# Nanobody design against a Pseudomonas toxin

Target, a Pseudomonas toxin: MDALFIELPAFQKHRDDYLDEDLFLSFQLELLKNPEAGDLIEETGGLRKIRFCDQRRGKGKRSGLRIIYYWWSGFDQFWLFTVYSKSDQDDLTPAQRKLFRQTLDRELNTRTHYET

Starting nanobody, numbered sequentially: QVQLAESGGGLVQAGGSLRLSCAASGRIDKFKLMGWFRQAPGKERDFVAGIGYNPAFIYYADSVKGRFTITRDNYKNTLYLQMDSLKPEDTAVYYCKGLQPNRDLGVTRLVWGQGTLVTVSS

Modelled complex:
Amino acid sequence: MDALFIELPAFQKHRDDYLDEDLFLSFQLELLKNPEAGDLIEETGGLRKIRFCDQRRGKGKRSGLRIIYYWWSGFDQFWLFTVYSKSDQDDLTPAQRKLFRQTLDRELNTRTHYET
Amino acid sequence: QVQLAESGGGLVQAGGSLRLSCAASGRIDKFKLMGWFRQAPGKERDFVAGIGYNPAFIYYADSVKGRFTITRDNYKNTLYLQMDSLKPEDTAVYYCKGLQPNRDLGVTRLVWGQGTLVTVSS
């Protein structure tokens, strides 16, 4: 399976609130240049937060976006967990970190079952 | 799933020209980014040229800038690479690749063809 980006349900739910197609492509290109560009988030098992700016500068809140993702380096896949603006939230809450860690563990177990 | 198939490779003398085609089995305008890559024997894959869904986004590797031209024909569902002033170092297998989103599944896939061989003799 040649999936390069996988959008988890929270990302799919919120994507249109923050990203048009051109901005989303720009984000994807930034990750392709440097998969580890985002900062590791403690207590999540390897999730990263990347701060992303709308290069067009005329989009207001889009210039302060945060995307939570996982880089699965063994399979060259990005898992996109969620997107939000700095004005709506700064950091993940402890409850969110716990939920995302559980989500990551579940996805890893499911997908590595098919890779034996 | 859209399939890609390259054609137009062959043997050509240095200074010559060749046009590669990448035919898609479906609508090519649904790719967010398409491009050409090449791999010479024993070397890593090199980016050659790319073109975005927005046609204002066209990219070339420095080694081919001014000599190669990427175009897209949405009516024929075909991506082209016009290669002029060819050099022996352009010898490689050329691959067409595309980023294909599936919005309903929330997946972006990398789709590629089997490649077409270009040999440039001195």

All structures and effects on binding are computed, and none has been tested experimentally.

## Trial 1: R103->E

Q: Could R103->E in the binder's CDR3 weaken the interaction?

A: Yes, it likely weakens it, so the starting nanobody remains the working design. R103 forms salt bridges with target D16 and E21, despite lying near positive R15. The variant has no reliable modeled pose, but glutamate would presumably repel both acidic partners.

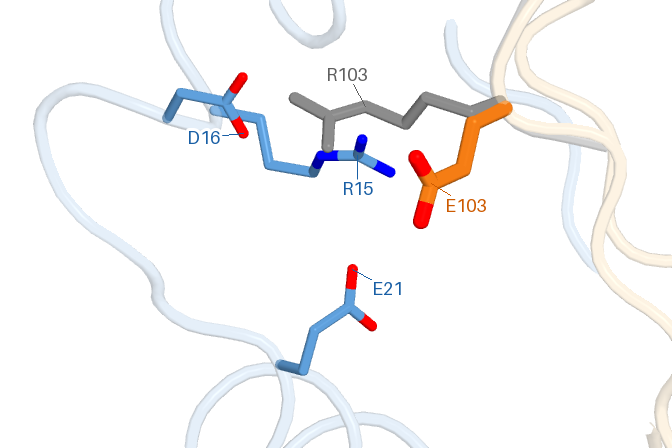
R103->E near target R15, D16 and E21, with the old side chain gray, the new one orange and target residues blue. Each close-up shows one of several predicted models, with close polar atoms joined by dashes; the description keeps to bonds found in a majority of the models.

## Trial 2: L110->Y

Q: What would you expect L110->Y in CDR3 to do to binding?

A: Probably strengthen it greatly, and the change is kept. Leucine offers only backbone hydrogen bonding to target D2. Tyrosine preserves this and lies against D2, A3 and L4. Its broad ring plausibly covers this strand better, outweighing the loss of binder R103's bridge to target E21.

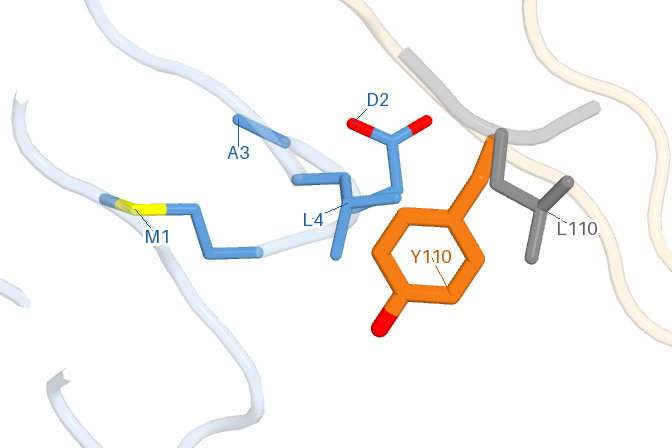
L110->Y beside target M1, D2, A3 and L4.

## Trial 3: L33->I

Q: Following L33->I in CDR1, how does the binder compare with the working design?

A: It is predicted to bind better and becomes the working design. Both side chains meet L25, Q28 and L29 on a target helix. Isoleucine's branching may seat the binder differently, since binder Y59 and Y60 now reach target K33.

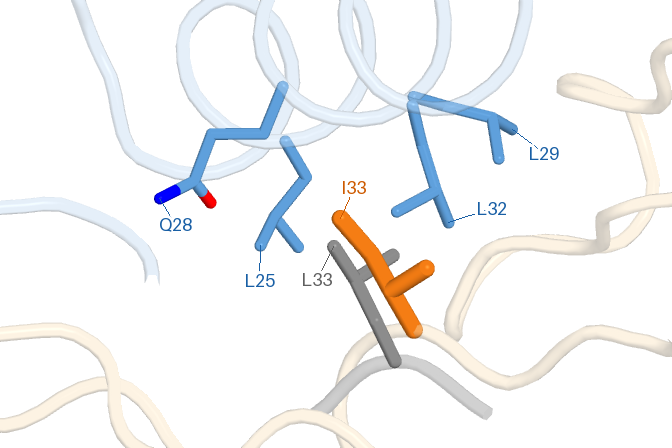
L33->I with target L25, Q28, L29 and L32.

## Trial 4: G52->R + G106->L + R109->Y

Q: Gain, loss or no change from G52->R + G106->L + R109->Y?

A: A large predicted loss, so all are dropped. In the working design, G52 in CDR2 grazes target L29, G106 pairs with E7's backbone, and R109 rests on M1 and D2. Arginine might crowd the helix, but the variant's pose is uncertain and no single change can be blamed.

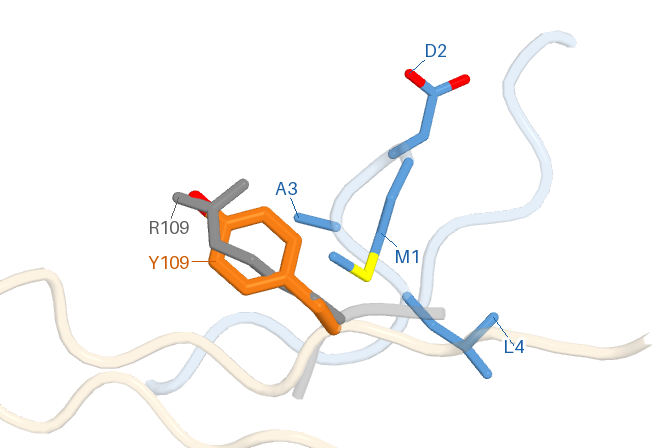
R109->Y beside target M1, D2, A3 and L4.

## Trial 5: I33->A + G50->R + D104->S

Q: What does I33->A + G50->R + D104->S do to the strength of the complex?

A: It is predicted to weaken it greatly, and none is kept. Alanine removes much of the side chain that meets target L25, Q28 and L29, while arginine adds bulk and charge near L29. D104 has a backbone hydrogen bond to target Q12. Without a dependable pose or separate variants, the cause stays open.

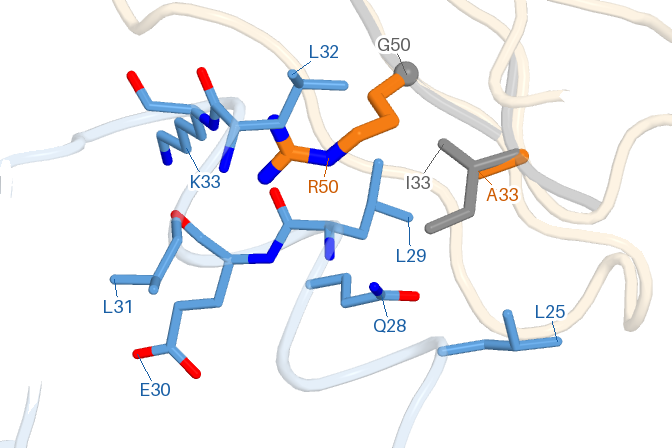
I33->A + G50->R laid onto the earlier design's pose, with target residues L25 and Q28 through K33.

## Trial 6: V107->F

Q: Could V107->F in CDR3 weaken the interaction?

A: Yes, it likely does, so valine stays. Valine sits against target A3, whereas phenylalanine loses that contact and only skims F5, I6 and E7. The ring may be too large for valine's niche.

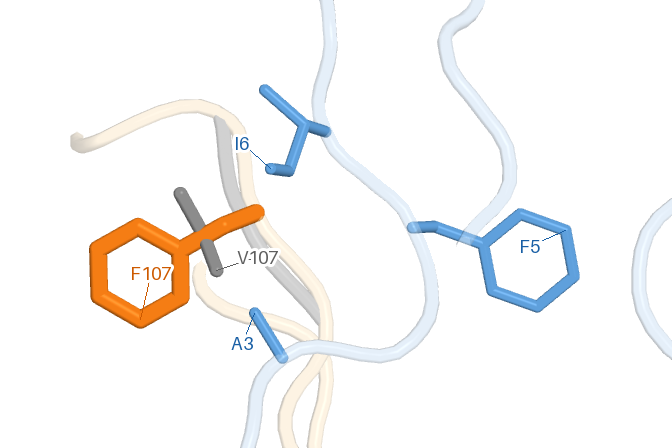
V107->F near target A3, F5 and I6.

## Trial 7: K32->R

Q: What would you expect K32->R in CDR1 to do to binding?

A: Probably nothing, and lysine stays. Lysine rests against target L25, while arginine merely brushes L25 and E21. The charge is preserved, but no salt bridge results.

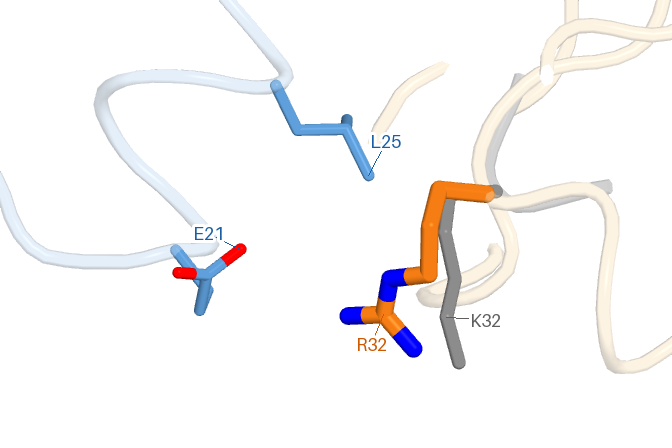
K32->R near target E21 and L25.

## Trial 8: G106->D

Q: Following G106->D, how does the binder compare with the working design?

A: It is predicted to bind worse and is set aside. Aspartate keeps the backbone bond to target E7 and gains a salt bridge with R15, but puts negative charge beside E7's own. That repulsion, along with lost binder contacts to target L25 and K33, may outweigh the bridge.

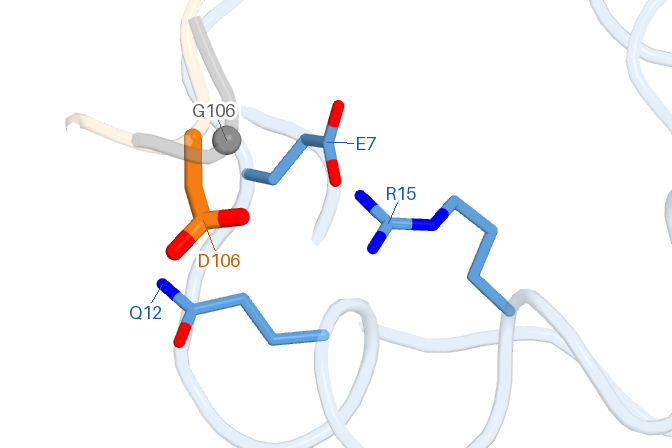
G106->D among target E7, Q12 and R15.

## Trial 9: Y59->T + L99->F + Y110->V

Q: Gain, loss or no change from Y59->T + L99->F + Y110->V?

A: A predicted loss, so the working design stands. T59 retains target K33 but gives up L29 and E30. F99 meets target L4 and L32, as leucine does. V110 holds D2 but loses A3 and L4. Reduced coverage from the two lost tyrosines is a plausible cause, though neither is isolated.

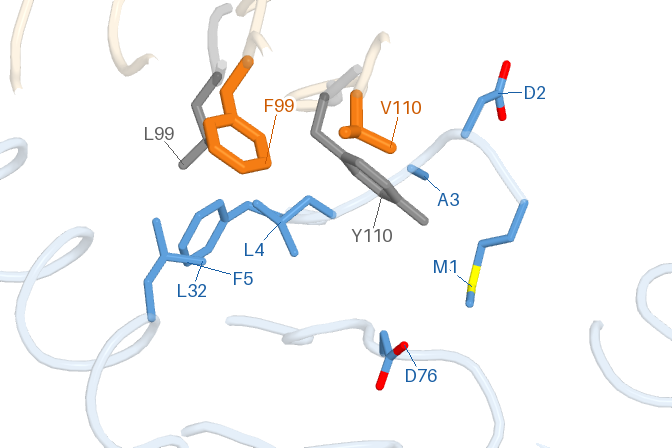
Y110->V + L99->F with target M1 through F5, L32 and D76.

## Trial 10: K32->N + G106->Y + R109->Y

Q: What does K32->N + G106->Y + R109->Y do to the strength of the complex?

A: It is predicted to strengthen it, and all three are carried forward. N32 keeps target L25 and adds a hydrogen bond to Q28. Y106 retains the backbone bond to E7 and lays an uncharged ring against E7 and Q12. Y109 extends arginine's contact with M1 and D2 to A3. Binder R103 also regains its bridge to target E21. The credit belongs to the set.

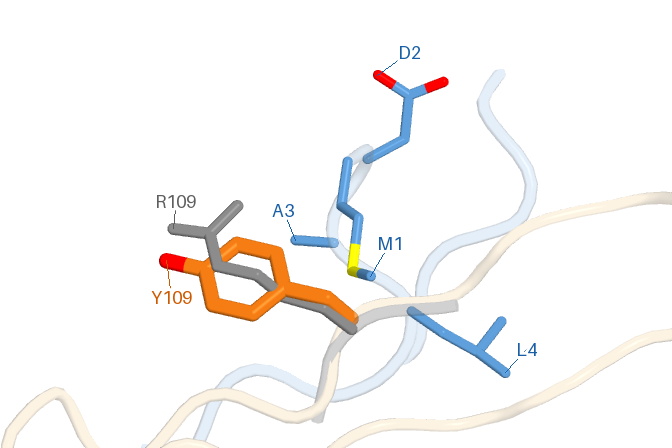
R109->Y alongside target M1, D2, A3 and L4.

## Trial 11: Y53->G

Q: Could Y53->G in CDR2 weaken the interaction?

A: Unlikely; it should stay similar, and tyrosine is retained. Either residue only grazes target L25, suggesting that the ring contributes little. Binder N32 loses its contacts with target L25 and Q28 at no evident net cost.

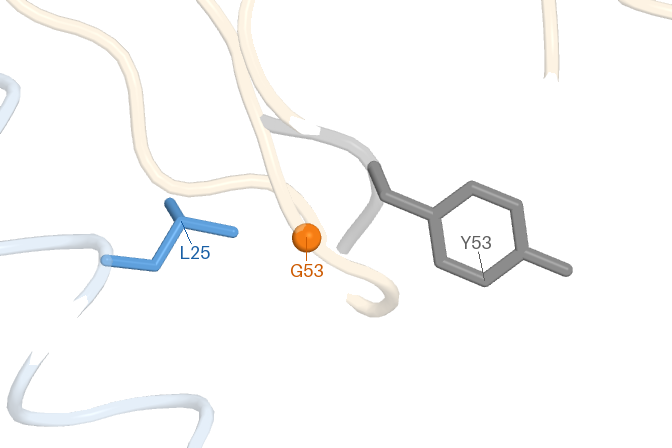
Y53->G near target L25.

## Trial 12: V107->F

Q: What would you expect V107->F to do to binding in the current working design?

A: Probably weaken it greatly, so valine stays. Valine still fits against target A3, now flanked by Y106 and Y109. The variant has no trustworthy pose, so contacts cannot explain why the penalty exceeds that in trial 6.

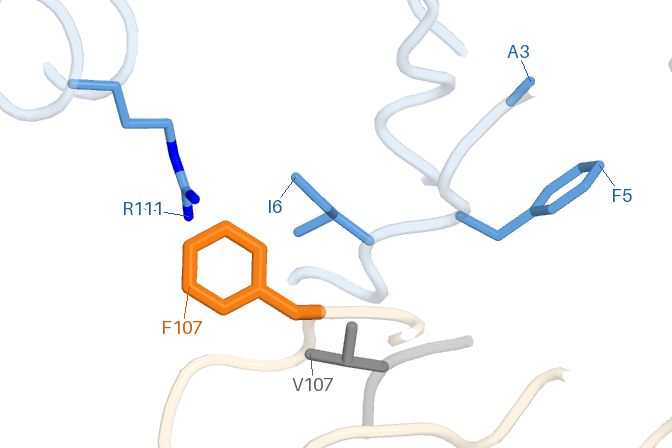
V107->F with target A3, F5, I6 and R111.

## Trial 13: Y109->F

Q: Following Y109->F, how does the binder compare with the working design?

A: It is predicted to bind comparably, and tyrosine stays. Both rings cover target M1, D2 and A3, so the hydroxyl appears dispensable.

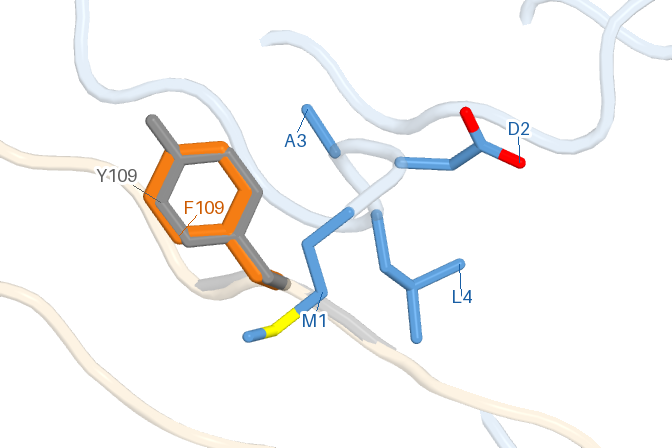
Y109->F beside target M1, D2, A3 and L4.

## Trial 14: L99->A + Y106->G + Y110->H

Q: Gain, loss or no change from L99->A + Y106->G + Y110->H?

A: A large predicted loss, and none is kept. L99 spans target L4 and L32, Y106 covers E7 and Q12, and Y110 covers D2 through L4. Shrinking all three probably strips away packing, but the variant cannot be placed reliably and their shares are unknown.

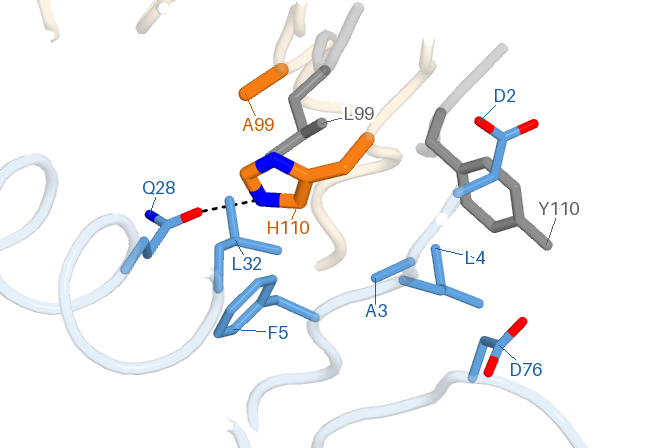
Y110->H + L99->A with target D2 through F5, Q28, L32 and D76.

## Trial 15: G52->A

Q: What does G52->A do to the strength of the complex?

A: Nothing notable is predicted, so glycine stays. The added methyl turns a glancing contact with target L25 into packing. Losses elsewhere, including binder N32's hydrogen bond to target Q28, may offset this.

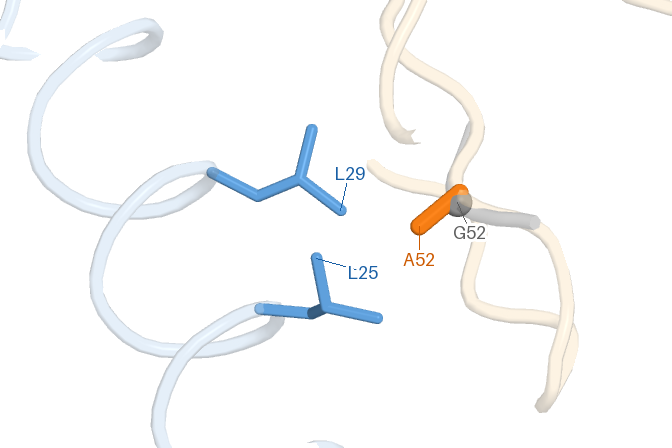
G52->A near target L25 and L29.

## Trial 16: Y59->R

Q: Could Y59->R in CDR2 weaken the interaction?

A: Unlikely; it should stay similar, and tyrosine remains. Tyrosine lies on target L29 and E30. Arginine keeps L29, forms a salt bridge with E30 and hydrogen-bonds to S26. These polar contacts seem an even trade for the ring, perhaps because they compete with water.

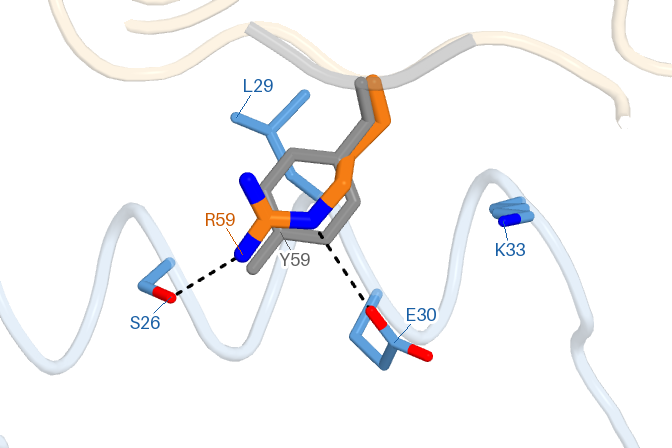
Y59->R with target S26, L29, E30 and K33.

## Trial 17: T108->W

Q: What would you expect T108->W in CDR3 to do to binding?

A: Probably weaken it, so threonine stays. Both residues pair with the backbone of target L4 and F5. Tryptophan trades threonine's hydrogen bond to Q28 for one to E7 and adds packing on F24 and Q28. Its bulk may displace neighbors, as binder N32 loses target L25 and Q28, and binder L99 loses target L32.

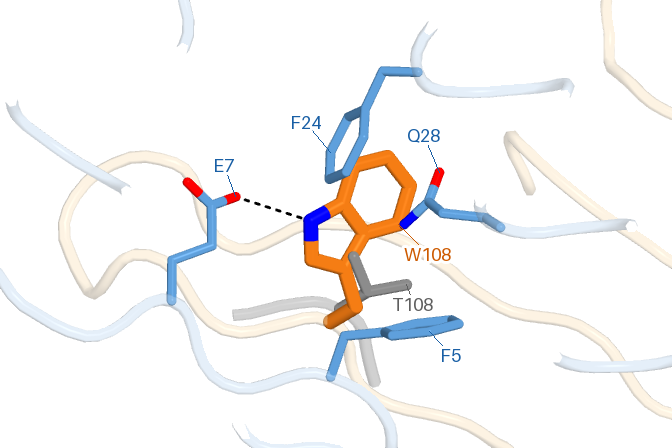
T108->W among target F5, E7, F24 and Q28.

## Trial 18: G52->E

Q: Following G52->E, how does the binder compare with the working design?

A: It is predicted to bind far worse and is dropped. Where glycine skims target L25 and L29, glutamate presses on L25 and bridges to R57, but approaches acidic D22. Binder N32 and I33 also lose contacts with the helix. Since alanine is tolerated, charge or extra length is the likely problem.

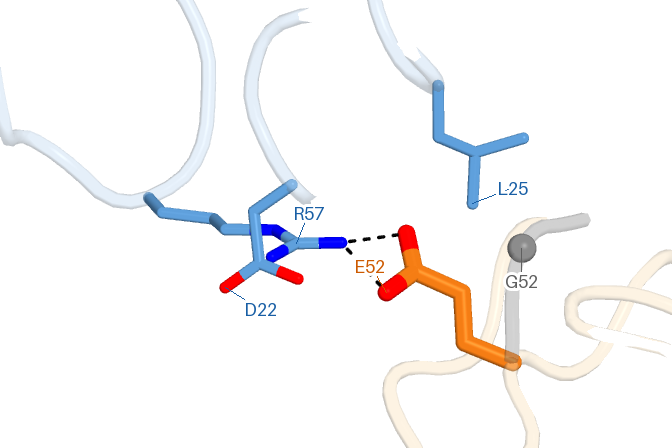
G52->E near target D22, L25 and R57.

## What the target wants

The best design comes from trial 10 and carries K32->N + L33->I + G106->Y + R109->Y + L110->Y. It is predicted to bind far better than the start, with a confidently modeled interface.

Final nanobody: QVQLAESGGGLVQAGGSLRLSCAASGRIDKFNIMGWFRQAPGKERDFVAGIGYNPAFIYYADSVKGRFTITRDNYKNTLYLQMDSLKPEDTAVYYCKGLQPNRDLYVTYYVWGQGTLVTVSS

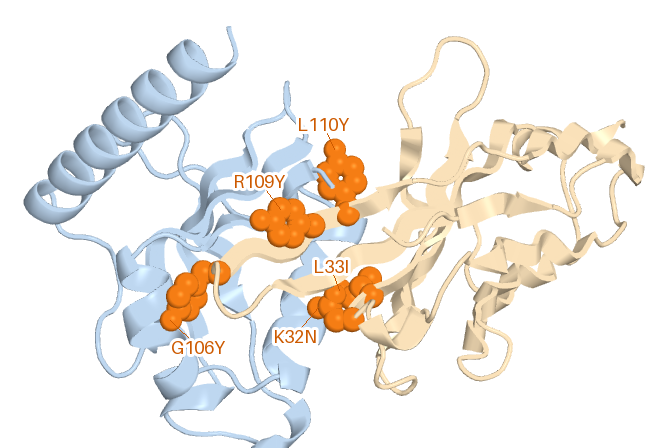
The final complex, with the target pale blue, the binder pale orange and side chains that differ from the start as orange spheres.

The predictions favor a CDR3 that pairs with the target's D2–E7 strand through backbone hydrogen bonds at binder positions 106, 108 and 110. Tyrosine at 110 gives the largest isolated gain. Rings at 106 and 109 also fit, though their individual benefit is unproven. Between them, compact V107 and T108 are preferred.

On the target's L25–K33 helical face, the models favor isoleucine at binder position 33, with L99 spanning target L4 and L32. Binder N32 supplies a hydrogen bond to target Q28, position 59 accepts tyrosine or arginine, and position 52 suits glycine or alanine. Binder R103 provides positive charge for target E21.

The predictions argue against acidic residues at binder positions 52, 103 and 106, each near a target acid, and against bulky rings at 107 and 108. A new salt bridge or added packing may not pay when it disturbs neighboring contacts.